Shaping a minibinder against the hemophore HasA

We start with an 88-residue helical minibinder that has no reliably predicted position on its target, HasA, a heme-scavenging protein from Serratia marcescens. Every structure here is computed, and every statement about binding is inferred from those structures rather than measured.

Here is the target: MAFSVNYDSSFGGYSIHDYLGQWASTFGDVNHTNGNVTDANSGGFYGGSLSGSQYAISSTANQVTAFVAGGNLTYTLFNEPAHTLYGQLDSLSFGDGLSGGDTSPYSIQVPDVSFGGLNLSSLQAQGHDGVVHQVVYGLMSGDTGALETALNGILDDYGLSVNSTFDQVAAATAVGVQHADSPELLAA

And here is the starting binder: SEEERERKRKEARKRRKEAKKQMKKLVKKFKKGRDGLSEGERAKRKEKLKKVMLRVAIPAMFGDADDEDFDPKAEEEEFERILNEYDQ

Predicted starting complex, target first:
């Protein structure tokens, strides 16, 4: 529920904006390799259906760079509004080496960054205008703009933005949780 | 612009065509071991084929929001037609 970041310590001094730009440049656009969608761990829903707790995709440019979207997600495929991803988006994870997706959940073998507690939602009727669709489709296209707009909306409550570093965001969000009336969340 | 929109439509059609080609290759691959299987095993193999085909179809079609030529009913019928080539 509460917004959080987890990141490899090497990214502590990166801004969120700079990391996402670097990730998107490496990930590329799914069209860059002219539709050569590879076999296992090219992505999809956990369990291979049109809905699930995760949706993931690996780069068609390098077959290593990946993201995993977590929550309660549904893809319309042919139902109207067609080709729409909607539902609840709670987490996004970025890094290298997509594994799982058949009998076990997706995971990233070399994790860079993850965002938790995004609490973004879209209704099916919103179609391609829904924030969940725009965030995930943007990432697939190498465009982080919708995600960065959503993150700025969350981070503004902490006096931060995507131009803040991961270290700054982590410190502020830990303090934000401490200001709630539940000190046991910080006792660890 | 009209020229930019036309380019995007051509790219979308190209992606869909390539995805259909890949799905047809998958059907041929799955058919090669089919004849030695029981009726139940053939059905399970077809369900696996459908799941693998969806993994190809979803990424290839995911950005087609602005394609005015997209017809969901026709695309569904084509997907099912390709899948059912397994039974032929």
């Amino acid at each position: 529920m509460a917004f959080s970041v987890n990141y490899d310590s090497s990214f502590g001094g990166y801004s969120i904006h700079d990391y996402l730009g670097q990730w998107a440049s490496t990930f590329g656009d799914v069209n860059h390799t002219n539709g050569n969608v590879t076999d296992a761990n090219s992505g999809g829903f956990y369990g291979g259906s049109l809905s699930g707790s995760q949706y993931a995709i690996s780069s068609t440019a390098n077959q290593v760079t990946a993201f995993v979207a977590g929550g309660n997600l549904t893809y319309t495929l042919f139902n109207e509004p067609a080709h729409t991803l909607y539902g609840q988006l709670d987490s996004l994870s970025f890094g290298d080496g997509l594994s799982g997706g058949d009998t076990s959940p997706y995971s990233i073998q070399v994790p860079d960054v993850s965002f938790g507690g995004l609490n973004l939602s879209s209704l099916q009727a919103q179609g391609h205008d829904g924030v969940v669709h725009q965030v995930v489709y943007g990432l697939m296209s190498g465009d982080t703009g919708a995600l960065e707009t959503a993150l700025n909306g969350i981070l503004d409550d902490y006096g931060l933005s995507v131009n803040s570093t991961f270290d700054q965001v982590a410190a502020a969000t830990a303090v934000g949780v401490q200001h709630a009336d539940s000190p046991e969340l910080l006792a660890a | 612009s009209e020229e930019e929109r036309e380019r995007k439509r051509k790219e979308a059609r190209k992606r869909r065509k390539e995805a259909k080609k890949q799905m047809k290759k998958l059907v041929k691959k799955f058919k090669k071991g089919r004849d030695g299987l029981s009726e139940g095993e053939r059905a399970k193999r077809k369900e696996k084929l459908k799941k693998v085909m969806l993994r190809v179809a979803i990424p290839a079609m995911f950005g087609d929001a602005d394609d005015e030529d997209f017809d969901p009913k026709a695309e569904e019928e084509e997907f099912e037609r390709i899948l059912n080539e397994y039974d032929q």

Each design modifies the baseline, meaning the best design so far, and is compared with it.

We begin with I58M, in the binder's second helix, and predicted binding is essentially unchanged. Trading a branched hydrophobic side chain for a flexible one leaves the placement just as uncertain, so Ile58 stays.

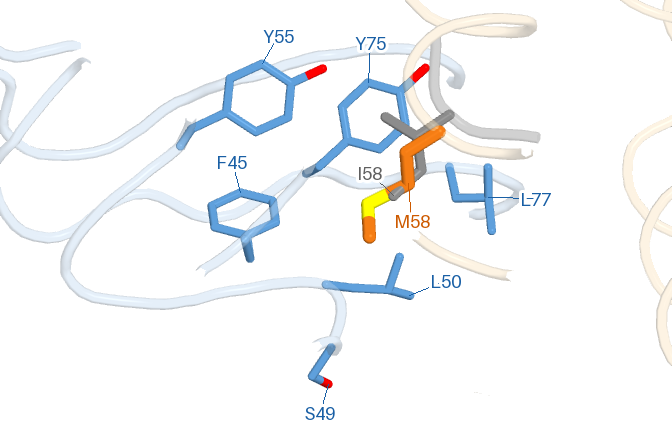
I58M near target Phe45, Leu50 and Tyr55, with the old side chain gray, the new one orange and target residues blue. Dashes in these pictures mark polar contacts in a single prediction; the description keeps to bonds found in a majority of the models.

The next design combines Q22T, R55K and F70Y, and is predicted to bind more tightly. The binder now has a defined position. Its loop residue Tyr70 rests against target His83, while Thr22 in the first helix grazes target Val37, and Lys55 in the second brushes target Ser42, Gly43 and Gly101. We cannot yet divide the credit, and all three enter the baseline.

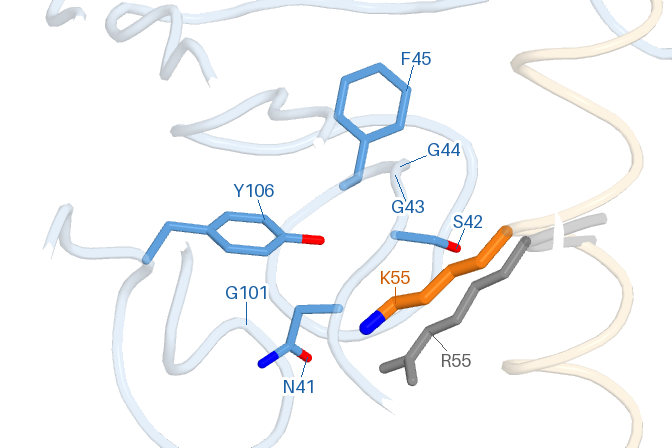
R55K beside target Ser42, Gly43 and Gly101.

With K55R, predicted binding stays about level. Arginine turns lysine's light touch into a hydrogen bond to the backbone of target Gly101, and binder Lys48 gains a salt bridge to target Asp102. Lysine therefore seems unnecessary for the earlier gain, though the baseline keeps it.

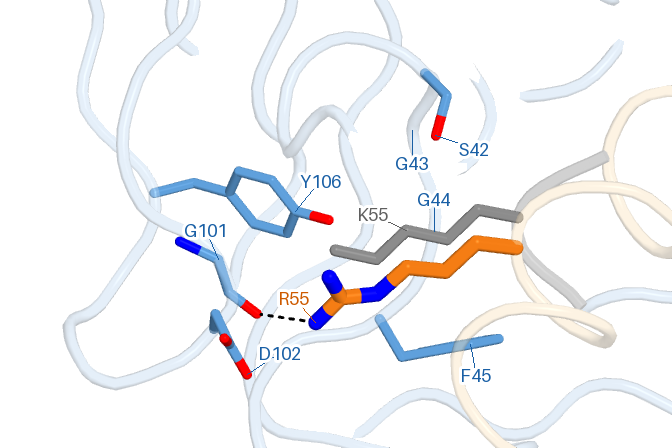
K55R near target Gly101 and Asp102.

Y70F is predicted to diminish binding. Tyrosine lay against target His83, and without its hydroxyl the binder's placement becomes uncertain again. This isolates a contribution from Tyr70, which we retain. Plausibly, a ring with a polar tip suits the neighboring histidine.

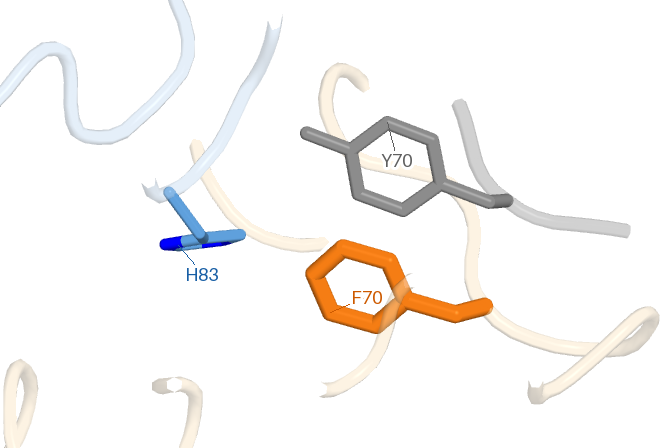
Y70F beside target His83, with the old binder laid onto the new pose.

Now take F62H, in the binder's loop: predicted binding is far weaker. Phenylalanine nestles among target Tyr55, Tyr75, Leu85, His133, Val136, Tyr137 and Met140, and its backbone hydrogen-bonds to that Tyr75. With histidine, the binder has no dependable position. This largely aromatic and hydrophobic pocket probably disfavors the smaller, more polar ring, and Phe62 stays.

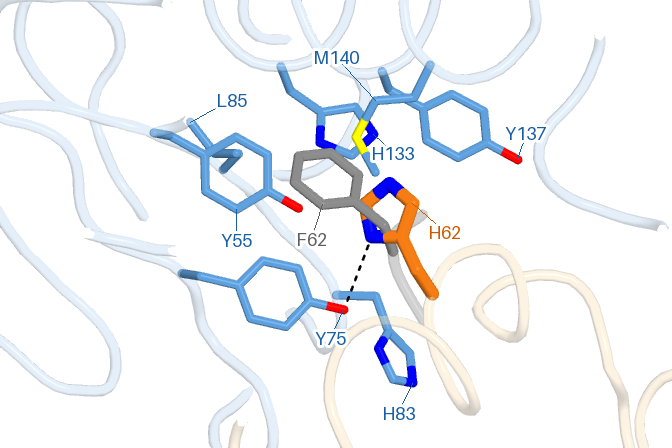
F62H among target Tyr55, Tyr75, Leu85, His133, Tyr137 and Met140.

The design carrying E76K, in the third helix, is expected to be a stronger binder. Both glutamate and lysine lean on target Phe78, so the contacts do not explain the gain. Lys76 joins the baseline.

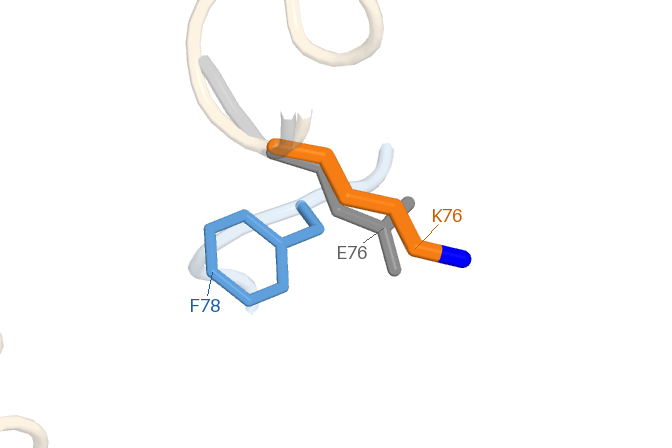
E76K beside target Phe78.

Together, T22K, M61L and G63Q are predicted to diminish binding sharply. Lys22 hydrogen-bonds to target Thr33 and Asn34, where threonine had no lasting contact, and Leu61 adds target Phe78 to methionine's contact with target His83. Gln63 reaches target Val30, His32 and Tyr137, but glycine's backbone-to-backbone hydrogen bond with target His83 disappears, and the binder shifts. A side chain here may disturb the loop's close fit, although no replacement is tested alone. None is kept.

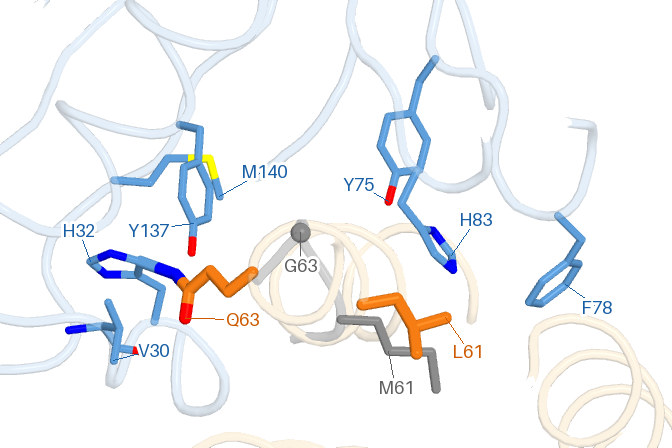
G63Q and M61L near target His32, Phe78, His83 and Tyr137, with the old binder laid onto the new pose.

Pairing A65G with E80D is predicted to boost binding. Loop position 65 trades a faint contact with target His128 for one with target Ala82, while position 80, in the third helix, holds no persistent contact either way. Glycine might let the loop relax, but the contacts offer no clear explanation. Both replacements go forward.

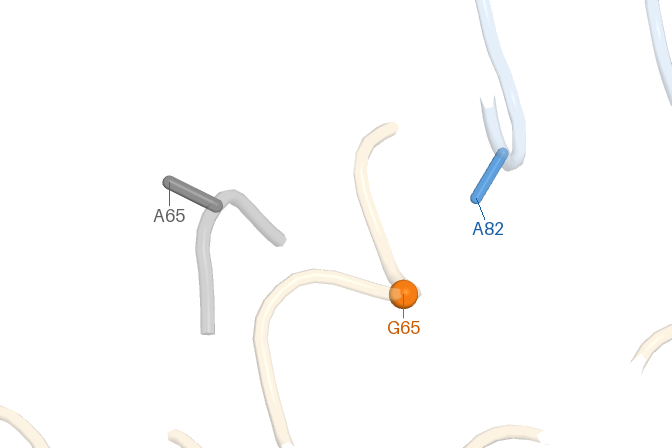
A65G near target Ala82, with the old binder laid onto the new pose.

With R15S, E18Y and P59Q, the design is predicted to bind worse. In the first helix, Ser15 meets target His32 but gives up arginine's packing with target Val30 and hydrogen bond to target Asn31. Tyr18 and Gln59 broaden their contacts with the target's loops, yet binder Phe62 loses its backbone hydrogen bond to target Tyr75. The losses may outweigh the additions, and the baseline stands.

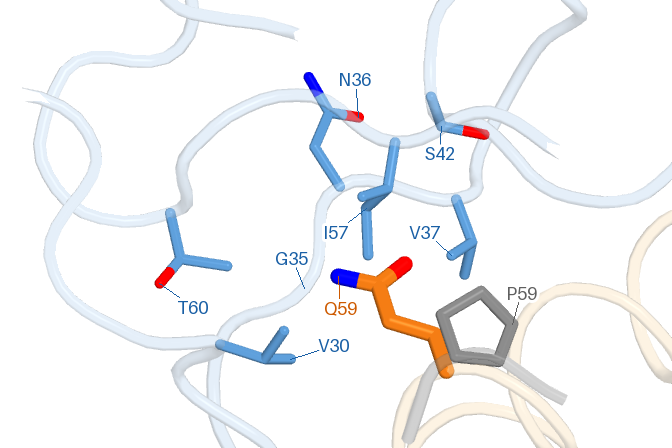
P59Q near target Gly35, Val37 and Ile57.

Next comes K76E, and predicted binding is stronger. Either residue still touches target Phe78, but the binder shifts: its Leu54 gains target Leu77, its Met61 gains target Phe78, and its Asp64 backbone hydrogen-bonds to target His128. Glutamate returns to the baseline. Notice that opposite replacements have each helped, suggesting that the preferred charge depends on the rest of the binder, which now carries Gly65 and Asp80.

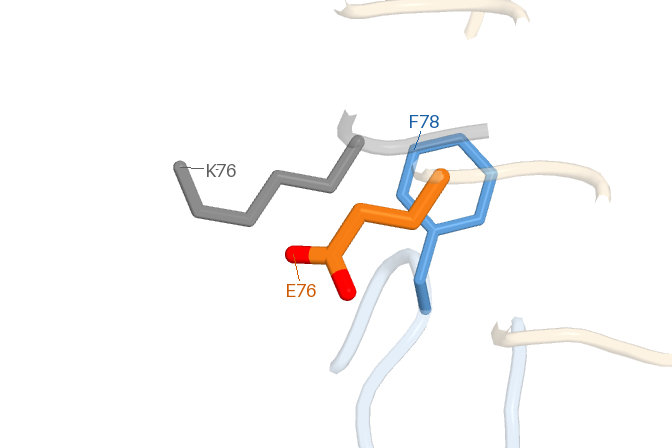
K76E beside target Phe78.

K55N with A60L makes little difference to predicted binding. Asn55 hydrogen-bonds to the backbone of target Gly43, which lysine only skimmed, and Leu60 lies against target Asn31 and His32 instead of alanine's partner, Thr33. Meanwhile, binder Ile58 and Met61 lose some hydrophobic packing, perhaps offsetting those gains. We keep neither replacement.

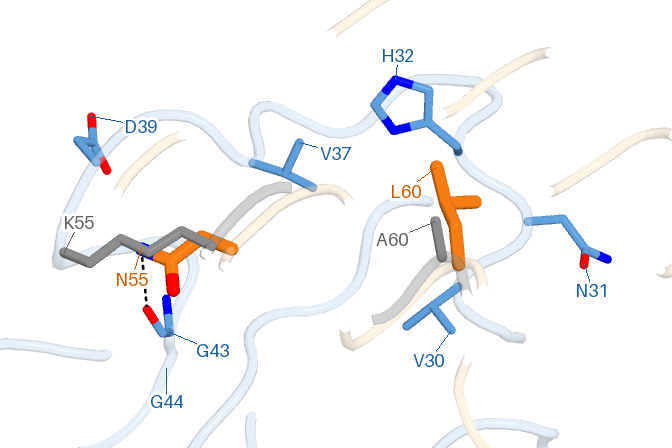
K55N and A60L near target Asn31, His32 and Gly43.

The design with L54I, D66N and E76K is predicted to bind more weakly. Ile54 keeps target Leu50 but exchanges target Leu77 for Ser49. Asn66 loses aspartate's hydrogen bond to target His128, while Lys76 remains against target Phe78. Poorer hydrophobic fit or the lost polar contact could be responsible, but the effects are entangled, and all three are dropped.

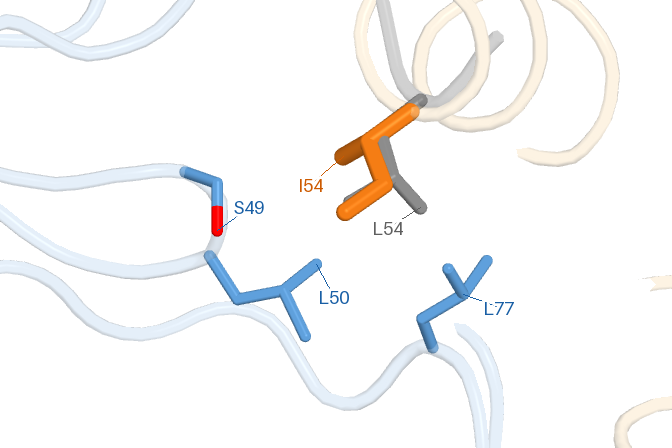
L54I among target Ser49, Leu50 and Leu77.

After D66E, predicted binding is much the same. The longer glutamate loses aspartate's packing against target His128 but preserves the hydrogen bond, suggesting that either carboxylate can serve. Asp66 remains.

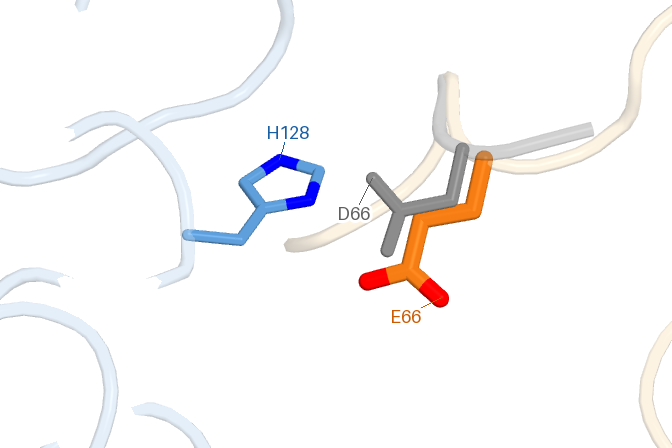
D66E beside target His128.

Combining M61Y and Y70P gives what is expected to be a much weaker binder. Tyr61 keeps methionine's contact with target His83 but loses target Phe78. Pro70 gives up the packing and hydrogen bond that tyrosine makes with target His83 in this baseline, and binder Gly63 loses its backbone bond there too. A loosened hold on that histidine is a plausible cause, though we cannot blame either replacement alone. Both are discarded.

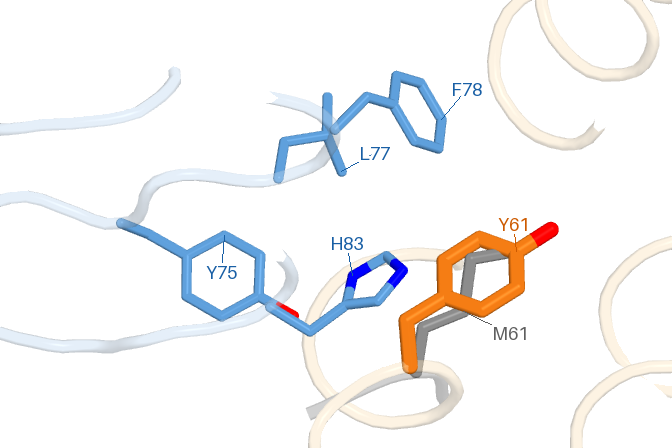
M61Y near target Phe78 and His83.

P59R and M61S together leave predicted binding about where it was. Where proline made only glancing contacts, Arg59 forms a salt bridge with target Asp29 and hydrogen bonds to target His32, Asn41 and Ser58. Ser61 hydrogen-bonds to target Tyr75 but lacks methionine's contact with target Phe78, and binder Leu54 leaves target Leu50 and Leu77. Polar gains may simply balance hydrophobic losses, and the baseline holds.

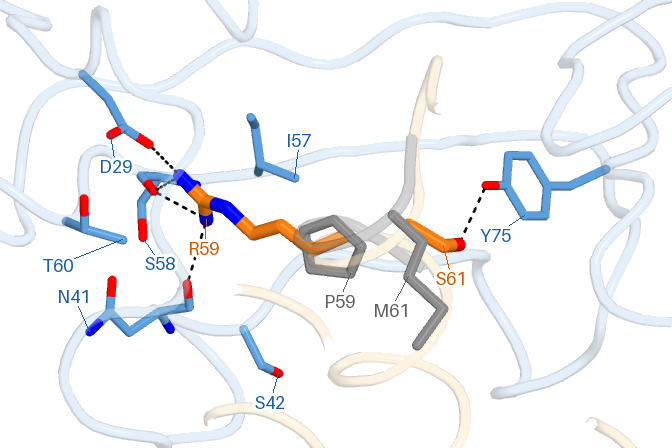
P59R and M61S near target Asp29, Asn41, Ser58 and Tyr75.

With E75I, in the third helix, the design is predicted to bind far worse. Both side chains touch target Phe78, so that contact does not explain it. Elsewhere, binder Val56 and Ile58 lose target Val37 and Leu50, respectively, and binder Asp64 loses its backbone bond to target His128. The effect may thus spread across the interface, and Glu75 stays.

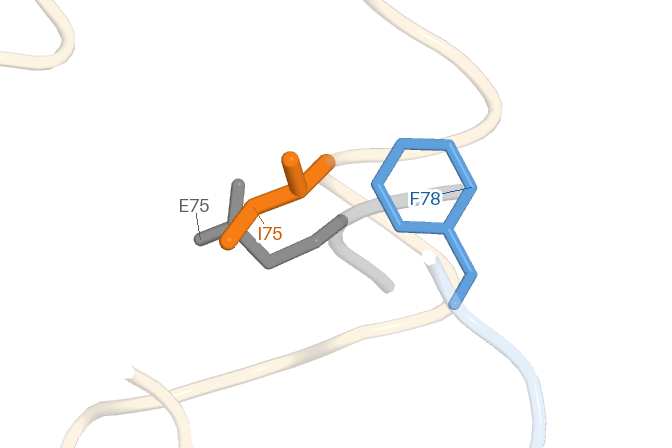
E75I beside target Phe78.

The best design overall is therefore the one produced by K76E. It differs from the start by Q22T, R55K, A65G, F70Y and E80D, has a confidently modelled interface, and is predicted to bind far more tightly.

Its sequence is: SEEERERKRKEARKRRKEAKKTMKKLVKKFKKGRDGLSEGERAKRKEKLKKVMLKVAIPAMFGDGDDEDYDPKAEEEEFDRILNEYDQ

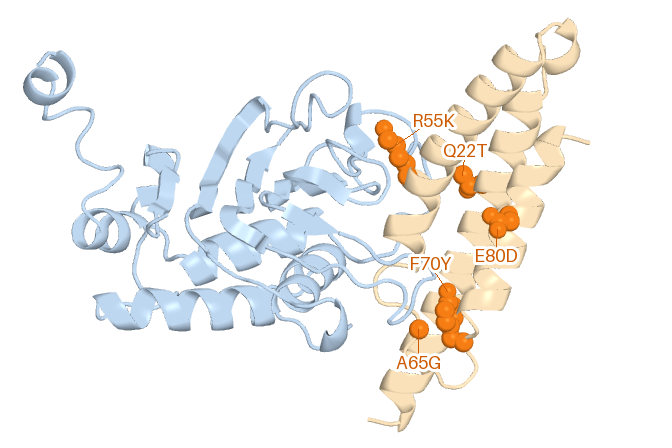
The final complex, with the target pale blue, the binder pale orange and side chains that differ from the start as orange spheres.

So what does HasA want? The predictions favor a binder loop with phenylalanine at 62 in the hydrophobic pocket and tyrosine at 70 against target His83, both supported by single replacements. More tentatively, they favor glycine at 63 for backbone pairing with that histidine, and a carboxylate at 66 for target His128.

Around the loop, the favored binder uses hydrophobic Leu54, Val56, Ile58 and Met61 for packing, lays Arg15 against target Val30 and Thr33, and surrounds target Phe78 with its own Pro72, Glu75, Glu76 and Phe79. Binder position 55 is tolerant, and the charge at 76 depends on context. The predictions argue against histidine at 62, removing the hydroxyl at 70, isoleucine at 75, and adding peripheral hydrogen bonds at the expense of the loop's existing contacts.